Editing an antibody Fv against a Microbacteriaceae excisionase

The target is an excisionase from Microbacteriaceae: MTSLHNSQTPTRTWLRYAEAASYLGTSERQLRRLVADKKIGHTKLGLHTLFSPDQLDAYIEARTFTPEQQS

The starting Fv, numbered sequentially along its heavy (HC) and light (LC) chains: VH: QVQLVQSGSELKKPGASVKVSCKASGYTFTISRINWVRQAPGQGLEWMGWILPSSGRTTYAQGFTGRFVFSLDTSVSTAYLQISSLKAEDTAVYYCARTQYYLDDSGDPYAFLDVWGQGTTVTVSS VL: DIQMTQSPSTLSASVGDRVTITCRASQSISSRLAWYQQKPGKAPKLLIYKASTLASGVPSRFSGSGSGTEFTLTISSLQPDDFATYYCQQTLSNPSTFGQGTKLEIK

The two are predicted to dock like this:
């Protein structure tokens, strides 16, 4: 099944440390610290630590003020 | 290197539709929100909302929740703004811009629009 | 929504002048503020993020300060290339909002 290649629903993307750190605008070292301190959502697949954009967005949104209503 | 390149200017009649494209290059398209910003003639910048390419999730500013639709084609690293039922007051320059973050030592994020497309002028006149 | 008010709306100055533009937020945004420069017919260009951090390639004559609700953009010695319109943006919450702009004109 082709995911909505014309714009609607991209497939779930998994990011490793380097990509996730870039997403957040931080270093891998700081991101590894956040993971170690259990301050950021992540997913383990064997020995690898992976991040979804949703997990990274949740981290960002928890540290910003979100409007009570979205209109 | 990092670029957002927008489609060319459009001249439209009231009631028509327009679809503005914003093609990204030089970075991984799926990891940064694409914002749309409107600037009517002689006016300031007005944030319309954003789309997150990795999930397709959108946020629209109030006033842009009807005739304005953000979409994507990730296979060509392109975001789109579609405006339907065009009105004269839709005459404006439309920009796309990507969100970047800076995470400080305390882990607090700071957002900004680091790369902008060149703008697409949409003119709606009878 | 968080409203951003810039002052002045228009500013006339000469090359070499020190120029200050003010941006006020309707509620505290801590340091979640960016500044942009826009020349006629061109896209905005990022100058400053996190209220005071210069973006890459921005000349050191530009500086930003402030936190909470009051912010300033300063150009220490105005150059011909600096005549433009300047916008602040709060990036704390959706909807993100811009100030109405300050047009910097040659005197």
């Amino acid at each position: 099944m082709t995911s909505l290649h014309n714009s609607q629903t991209p497939t779930r993307t998994w990011l490793r440390y380097a990509e996730a750190a870039s997403y957040l605008g931080t270093s891998e070292r700081q991101l590894r610290r956040l993971v170690a301190d259990k301050k950021i959502g992540h997913t383990k697949l064997g020995l690898h630590t992976l991040f979804s954009p949703d997990q990274l967005d949740a981290y960002i949104e928890a540290r910003t003020f979100t409007p009570e209503q979205q209109s | 290197q990092v670029q957002l390149v927008q489609s060319g200017s459009e001249l439209k009649k009231p009631g028509a539709s327009v679809k503005v494209s914003c093609k990204a290059s030089g970075y991984t398209f799926t990891i940064s929100r694409i914002n749309w910003v409107r600037q009517a003639p002689g006016q300031g910048l007005e944030w319309m909302g954003w789309i997150l390419p990795s999930s397709g999730r959108t946020t629209y500013a109030q006033g842009f929740t009807g005739r304005f639709v953000f979409s994507l084609d990730t296979s060509v690293s392109t975001a789109y703004l579609q405006i339907s039922s065009l009105k004269a007051e839709d005459t404006a320059v439309y920009y796309c811009a990507r969100t970047q973050y800076y995470l400080d030592d305390s882990g607090d994020p700071y957002a900004f629009l680091d790369v902008w497309g060149q703008g697409t002028t949409v003119t709606v006149s009878s | 929504d968080i409203q951003m008010t810039q002052s002045p709306s228009t500013l006339s100055a000469s090359v070499g002048d020190r120029v200050t533009i003010t941006c006020r937020a309707s509620q505290s945004i801590s340091s979640r503020l960016a500044w942009y420069q826009q020349k006629p017919g061109k896209a905005p260009k990022l100058l400053i993020y996190k209220a005071s951090t210069l973006a890459s390639g921005v000349p050191s004559r530009f500086s930003g300060s402030g936190s909470g609700t009051e912010f300033t953009l300063t150009i220490s010695s105005l150059q011909p290339d600096d005549f433009a319109t300047y916008y602040c943006q709060q990036t704390l919450s959706n909807p993100s909002t811009f100030g109405q702009g300050t047009k910097l004109e040659i005197k």

All structures and binding outcomes here are computed predictions, untested by experiment.

Problem: What do HC Leu52→Phe, HC Tyr102→His and LC Leu92→Val do to affinity for the target?

Solution: They raise predicted affinity, and this mutant becomes the baseline. In CDR-H2, HC Leu52 rests against target Asp57, while the broader Phe ring also covers Pro53 and Asp54. In CDR-L3, LC Val92 settles on target Phe65, which Leu only grazes. HC 102 in CDR-H3 stays marginal, and HC Arg57 loses its salt bridge to target Glu61. The added packing probably outweighs that loss, though no single edit can take the credit.

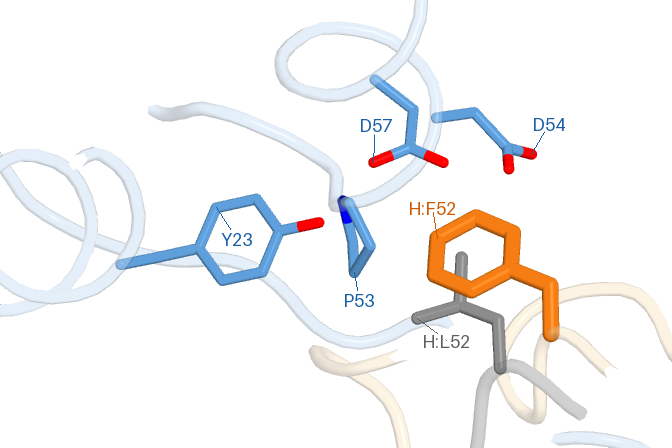
HC Leu52→Phe, old side chain gray and new orange, with target Tyr23, Pro53, Asp54 and Asp57 in blue. These views use one predicted model apiece and draw its polar contacts as dashes; the text follows the consensus of the predictions, so the two can differ.

Problem: Comment on whether HC Thr30→Ser, Tyr101→Lys and Gly107→Asn favour or disfavour binding.

Solution: They strongly disfavour predicted binding, leaving no reliable model of the complex. In the baseline, HC Thr30 hydrogen-bonds to target Thr13, HC Tyr101 lies on target Tyr23, Leu24 and Ile60, and the HC Gly107 backbone bonds to target Tyr59. A charged Lys plausibly suits that hydrophobic patch poorly, but the other edits may contribute.

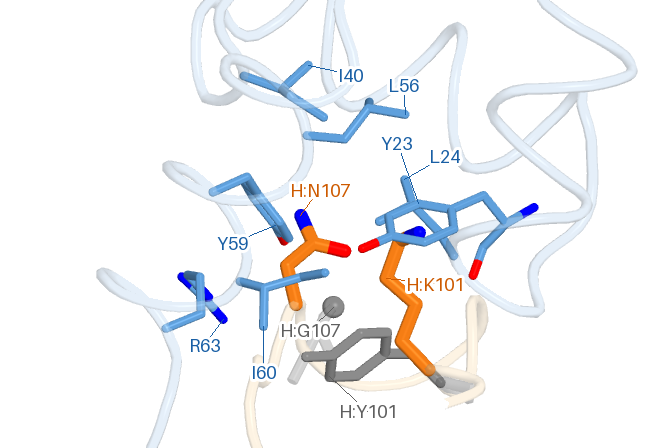
HC Tyr101→Lys and Gly107→Asn overlaid on the baseline pose, with target Tyr23, Leu24, Tyr59 and Ile60.

Problem: Characterise the effect of HC Asp104→Leu, HC Ser106→Ile and LC Val92→Leu on binding.

Solution: Very unfavourable: predicted binding suffers, and the Fv cannot be placed with confidence. The baseline's HC Asp104 and Ser106 hydrogen-bond through their backbones to target Gln30 and Arg63 respectively, and LC Val92 meets target Phe65. Greasy side chains may disturb the CDR-H3 shape that presents those bonds.

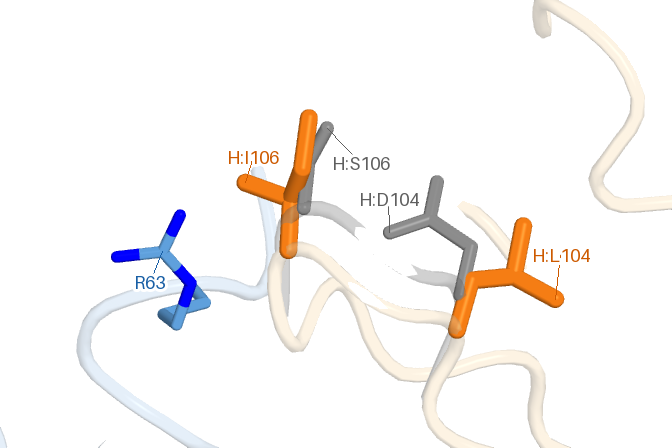
HC Ser106→Ile and Asp104→Leu, with target Arg63.

Problem: What do HC Phe52→Leu, HC Asp108→Asn and LC Arg32→Tyr do to affinity?

Solution: They lower modelled affinity. HC Leu52 merely brushes target Tyr23 and Asp57, giving up the ring's packing. Neutral HC Asn108 turns a salt bridge with target Arg63 into a hydrogen bond. LC 32 in CDR-L1 trades target Thr64 for Phe65, and HC His102 gains contact with target Gly25. The result fits a preference for Phe at HC 52 without isolating it.

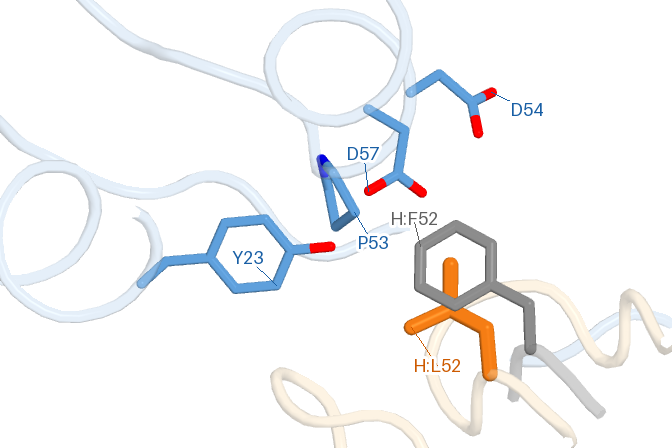
HC Phe52→Leu, with target Tyr23, Pro53, Asp54 and Asp57.

Problem: Does HC Pro109→Asp favour or disfavour binding?

Solution: It heavily disfavours predicted binding, and no dependable pose emerges. This CDR-H3 proline sits against target Ile60 and Arg63. Although Asp could in principle pair with the arginine, the ring's nonpolar surface and backbone rigidity appear to matter more.

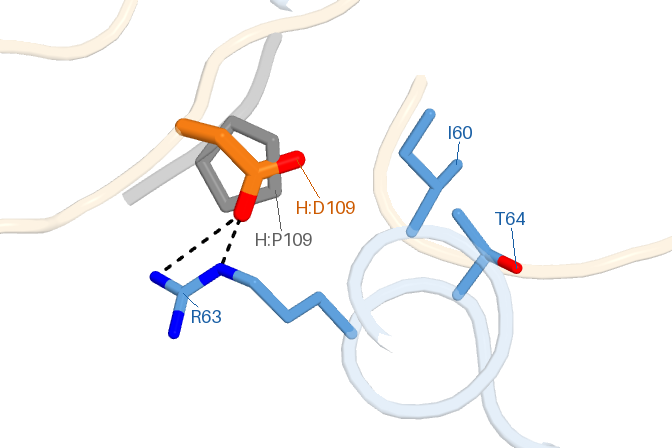
HC Pro109→Asp, with target Ile60, Arg63 and Thr64.

Problem: Characterise the effect of HC Phe52→Thr, Tyr101→Ser and Asp104→Phe.

Solution: Unfavourable: computed binding suffers greatly, with no convincing complex. Small polar side chains replace the rings covering target Pro53, Asp54 and Asp57 and the Tyr23, Leu24 and Ile60 patch, probably leaving both surfaces underfilled. HC Phe104 might also unsettle the backbone bond to target Gln30.

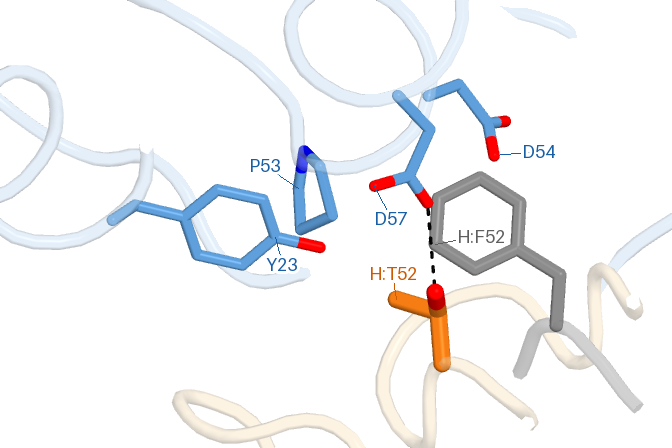
HC Phe52→Thr, with target Tyr23, Pro53, Asp54 and Asp57.

Problem: What do HC Ile31→Val, Ser54→Val and Ser106→Tyr do to affinity?

Solution: They sharply lower predicted affinity, and the pose moves. In CDR-H1, HC Ile31 packs against target Leu15 and Tyr23 and makes a backbone bond to Tyr23, whereas Val only skims Ser22 and Tyr23. HC Val54 keeps target Pro53 and gains Thr13, and HC Tyr106 keeps the backbone bond to target Arg63. However, HC Thr30 and Leu103 lose hydrogen bonds to target Thr13 and Leu24, suggesting that the damage spreads beyond the edited sites.

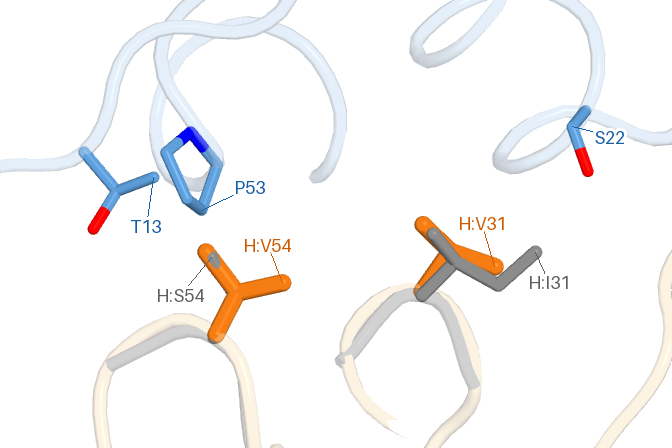
HC Ile31→Val and Ser54→Val, the old binder overlaid on the new pose, with target Thr13, Ser22 and Pro53.

Problem: Comment on whether HC Gln100→Ser, Gly107→His and Asp108→Glu favour or disfavour binding.

Solution: They markedly disfavour modelled binding. HC His107 adds packing on target Gln30 and Leu34, HC Glu108 preserves the salt bridge to target Arg63, and HC 100 loses only a faint touch. Yet the Fv shifts, costing HC Tyr101 its contact with target Leu24, HC Leu103 its backbone bond to target Gly25, and LC Arg32 its contact with target Thr64. Gains at target Pro53 and Glu61 apparently cannot compensate.

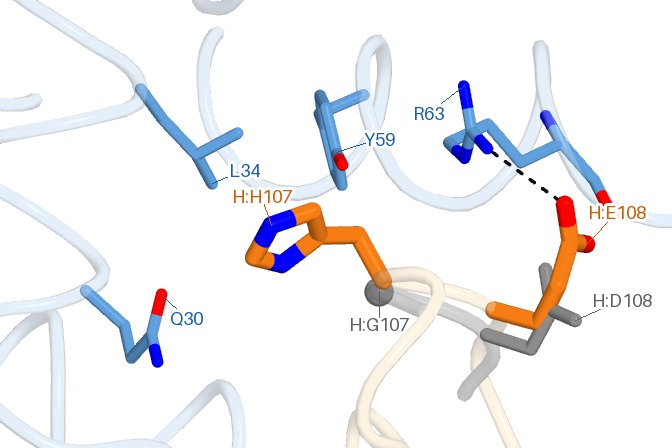
HC Gly107→His and Asp108→Glu, with target Gln30, Leu34, Tyr59 and Arg63.

Problem: Characterise the effect of HC Tyr101→Ile, HC Pro109→Asp and LC Ser28→Tyr.

Solution: Strongly unfavourable: the prediction finds no trustworthy binding mode. Both original HC residues press on target Ile60, while LC Ser28 has no stable contact. HC Pro109→Asp is damaging alone, so this mutant says little about the other edits.

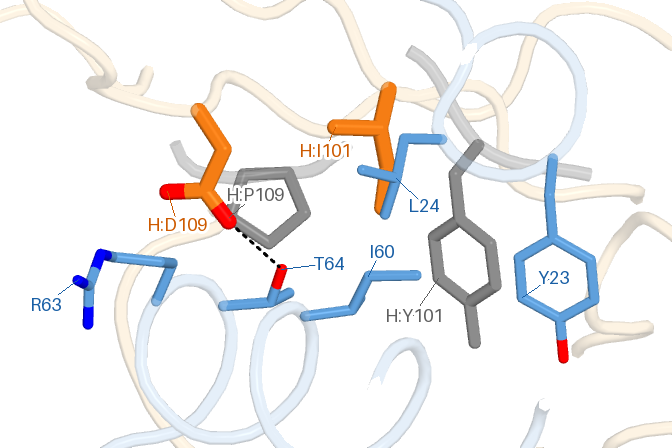
HC Tyr101→Ile and Pro109→Asp, with target Tyr23, Leu24, Ile60 and Arg63.

Problem: What do HC Ser32→Asn, LC Val92→Phe and LC Asn94→Arg do to affinity?

Solution: They raise expected affinity, making this mutant the baseline. HC Asn32 packs against target Tyr23, which Ser hardly reaches. LC 94, previously unengaged, now forms a salt bridge with target Glu61. HC Thr28, Ile31 and Ser54 gain contacts with target Thr13, Glu19 and Asp54 respectively. LC Phe92 touches target Phe65 less than Val does, and LC Arg32 stops packing on target Thr64, so the charge pair and heavy-chain gains seem the likelier causes.

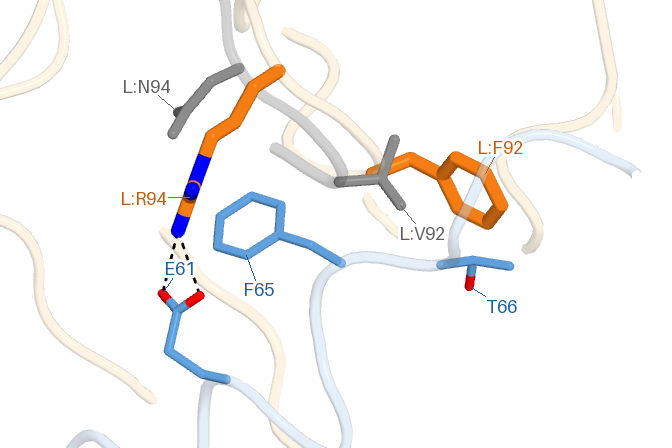
LC Val92→Phe and Asn94→Arg, with target Glu61, Phe65 and Thr66.

Problem: Does HC Ser106→Asp favour or disfavour binding?

Solution: It is predicted to do neither, so the baseline stands. Here HC Ser106 only grazes target Gln30 and Arg63. Asp makes a backbone hydrogen bond to that arginine but no salt bridge, which may be why its charge brings no clear benefit.

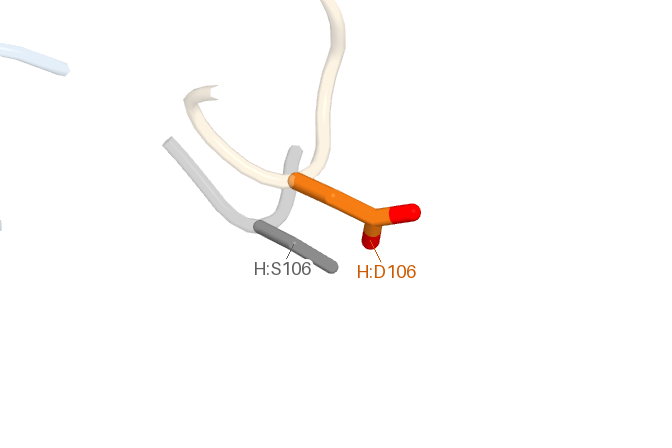
HC Ser106→Asp, with no target residue near enough to draw.

Problem: Characterise the effect of LC Pro95→Thr.

Solution: Favourable: predicted binding improves, and the edit joins the baseline. Neither residue holds a contact with the target, but neighbouring LC Phe92 and Arg94 gain hydrogen bonds between their backbones and that of target Phe65. Removing proline probably frees CDR-L3 to align with this loop. The gain comes despite HC Thr28 and Ile31 leaving target Glu19 and HC Asp108 losing its salt bridge to target Arg63.

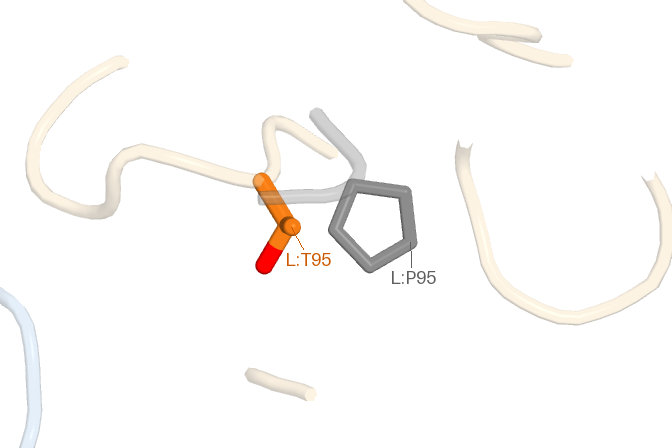
LC Pro95→Thr, with no target residue near enough to draw.

Problem: What do HC Ile31→Val, Arg33→Lys and Ser55→Asn do to affinity?

Solution: Nothing meaningful; predicted affinity holds steady, and the baseline is kept. HC Val31 retains target Leu15 and Tyr23, so Val need not cause the disruption seen earlier. HC Lys33 preserves the salt bridges to target Asp57 and Glu61. HC Asn55 turns a light touch on target Asp54 into a hydrogen bond, while HC Phe52 loses its packing there, perhaps an even trade.

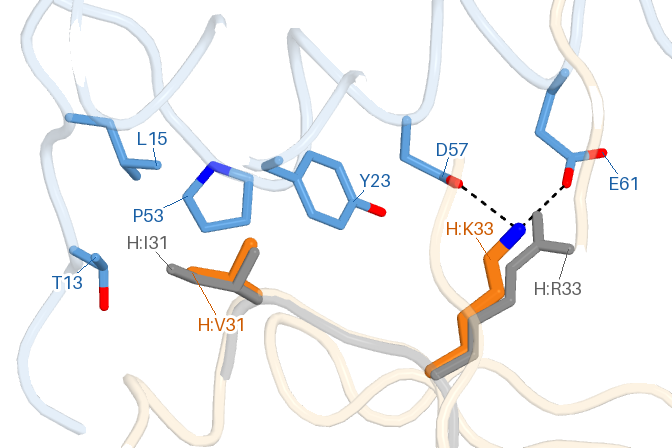
HC Ile31→Val and Arg33→Lys, with target Leu15, Tyr23, Asp57 and Glu61.

Problem: Comment on whether HC Phe52→Glu, Leu103→Gln and Pro109→Tyr favour or disfavour binding.

Solution: They severely disfavour computed binding, and no credible pose remains. HC Glu52 would bring negative charge beside target Asp54 and Asp57. HC Gln103 would put a polar group where Leu nestles against target Leu24, Thr26 and Tyr59, and HC Tyr109 removes the proline lying on target Ile60 and Arg63. Any of these could be responsible.

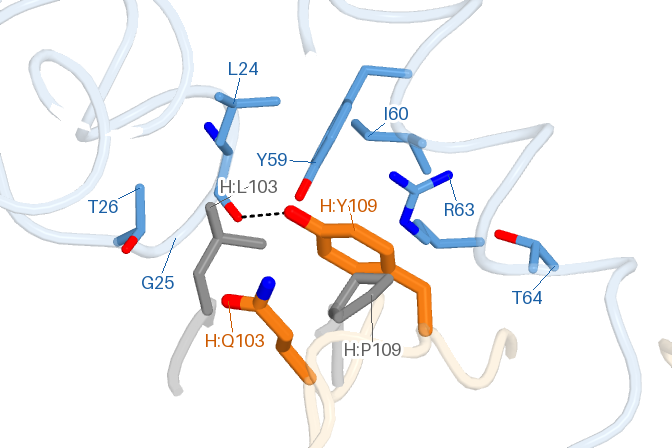
HC Pro109→Tyr and Leu103→Gln, with target Leu24, Thr26, Tyr59, Ile60 and Arg63.

Problem: Characterise the effect of HC Phe52→Trp, Ser54→Met and Ser106→His.

Solution: Unfavourable: predicted binding suffers badly. HC Trp52 exchanges target Asp54 for Tyr23, HC Met54 swaps a hydrogen bond to target Asp54 for packing on Leu15, and HC His106 makes no lasting contact. The Fv moves, perhaps pushed by the extra bulk in CDR-H2. Despite new contacts elsewhere, HC Thr30 loses its bond to target Thr13, and HC Ile31 loses target Leu15 and its backbone bond to target Tyr23.

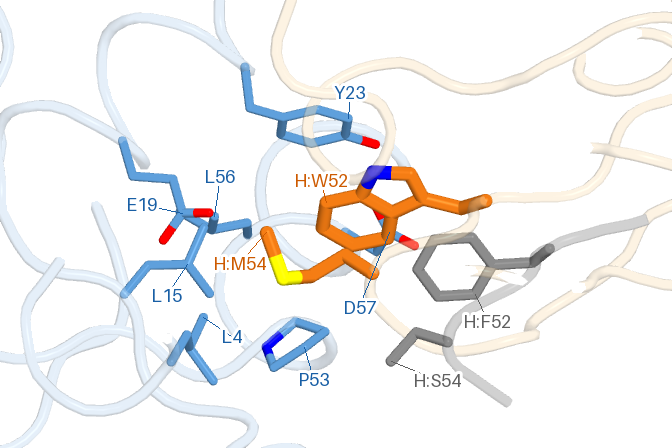
HC Phe52→Trp and Ser54→Met, with target Leu15, Tyr23, Pro53 and Asp57.

The best design overall is the baseline reached with LC Pro95→Thr, predicted to bind far better than the start. Relative to the start, it also carries HC Ser32→Asn, Leu52→Phe and Tyr102→His, plus LC Leu92→Phe and Asn94→Arg.

Its sequence: VH: QVQLVQSGSELKKPGASVKVSCKASGYTFTINRINWVRQAPGQGLEWMGWIFPSSGRTTYAQGFTGRFVFSLDTSVSTAYLQISSLKAEDTAVYYCARTQYHLDDSGDPYAFLDVWGQGTTVTVSS VL: DIQMTQSPSTLSASVGDRVTITCRASQSISSRLAWYQQKPGKAPKLLIYKASTLASGVPSRFSGSGSGTEFTLTISSLQPDDFATYYCQQTFSRTSTFGQGTKLEIK

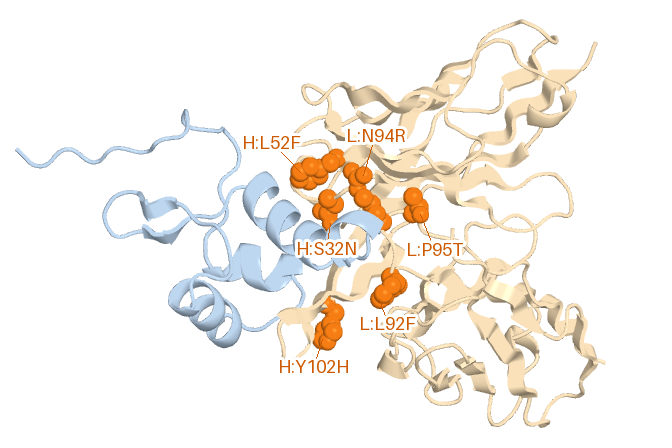
The final complex, target pale blue and binder pale orange, with side chains that differ from the start as orange spheres.

The predictions favour a binder whose CDR-H3 covers target Tyr23, Leu24, Tyr59 and Ile60 with aromatic HC Tyr101, aliphatic Leu103 and rigid Pro109, of which only the proline is tested alone. Backbone bonds from HC 103, 104, 105 and 107 support this core. Around it, they favour a branched hydrophobe at HC 31, Phe at HC 52, a small polar residue at HC 54, and positive charges at HC 33 and LC 94 facing the acidic patch of target Asp57 and Glu61. They also prefer Thr to Pro at LC 95, with the CDR-L3 backbone paired to target Phe65.

They disfavour Asp at HC 109 and, on the evidence of combined edits, small or charged replacements for the packing aromatics, greasy residues at HC 104, and further bulk in CDR-H2. New contacts are not predicted to pay when they shift the pose and break existing backbone hydrogen bonds.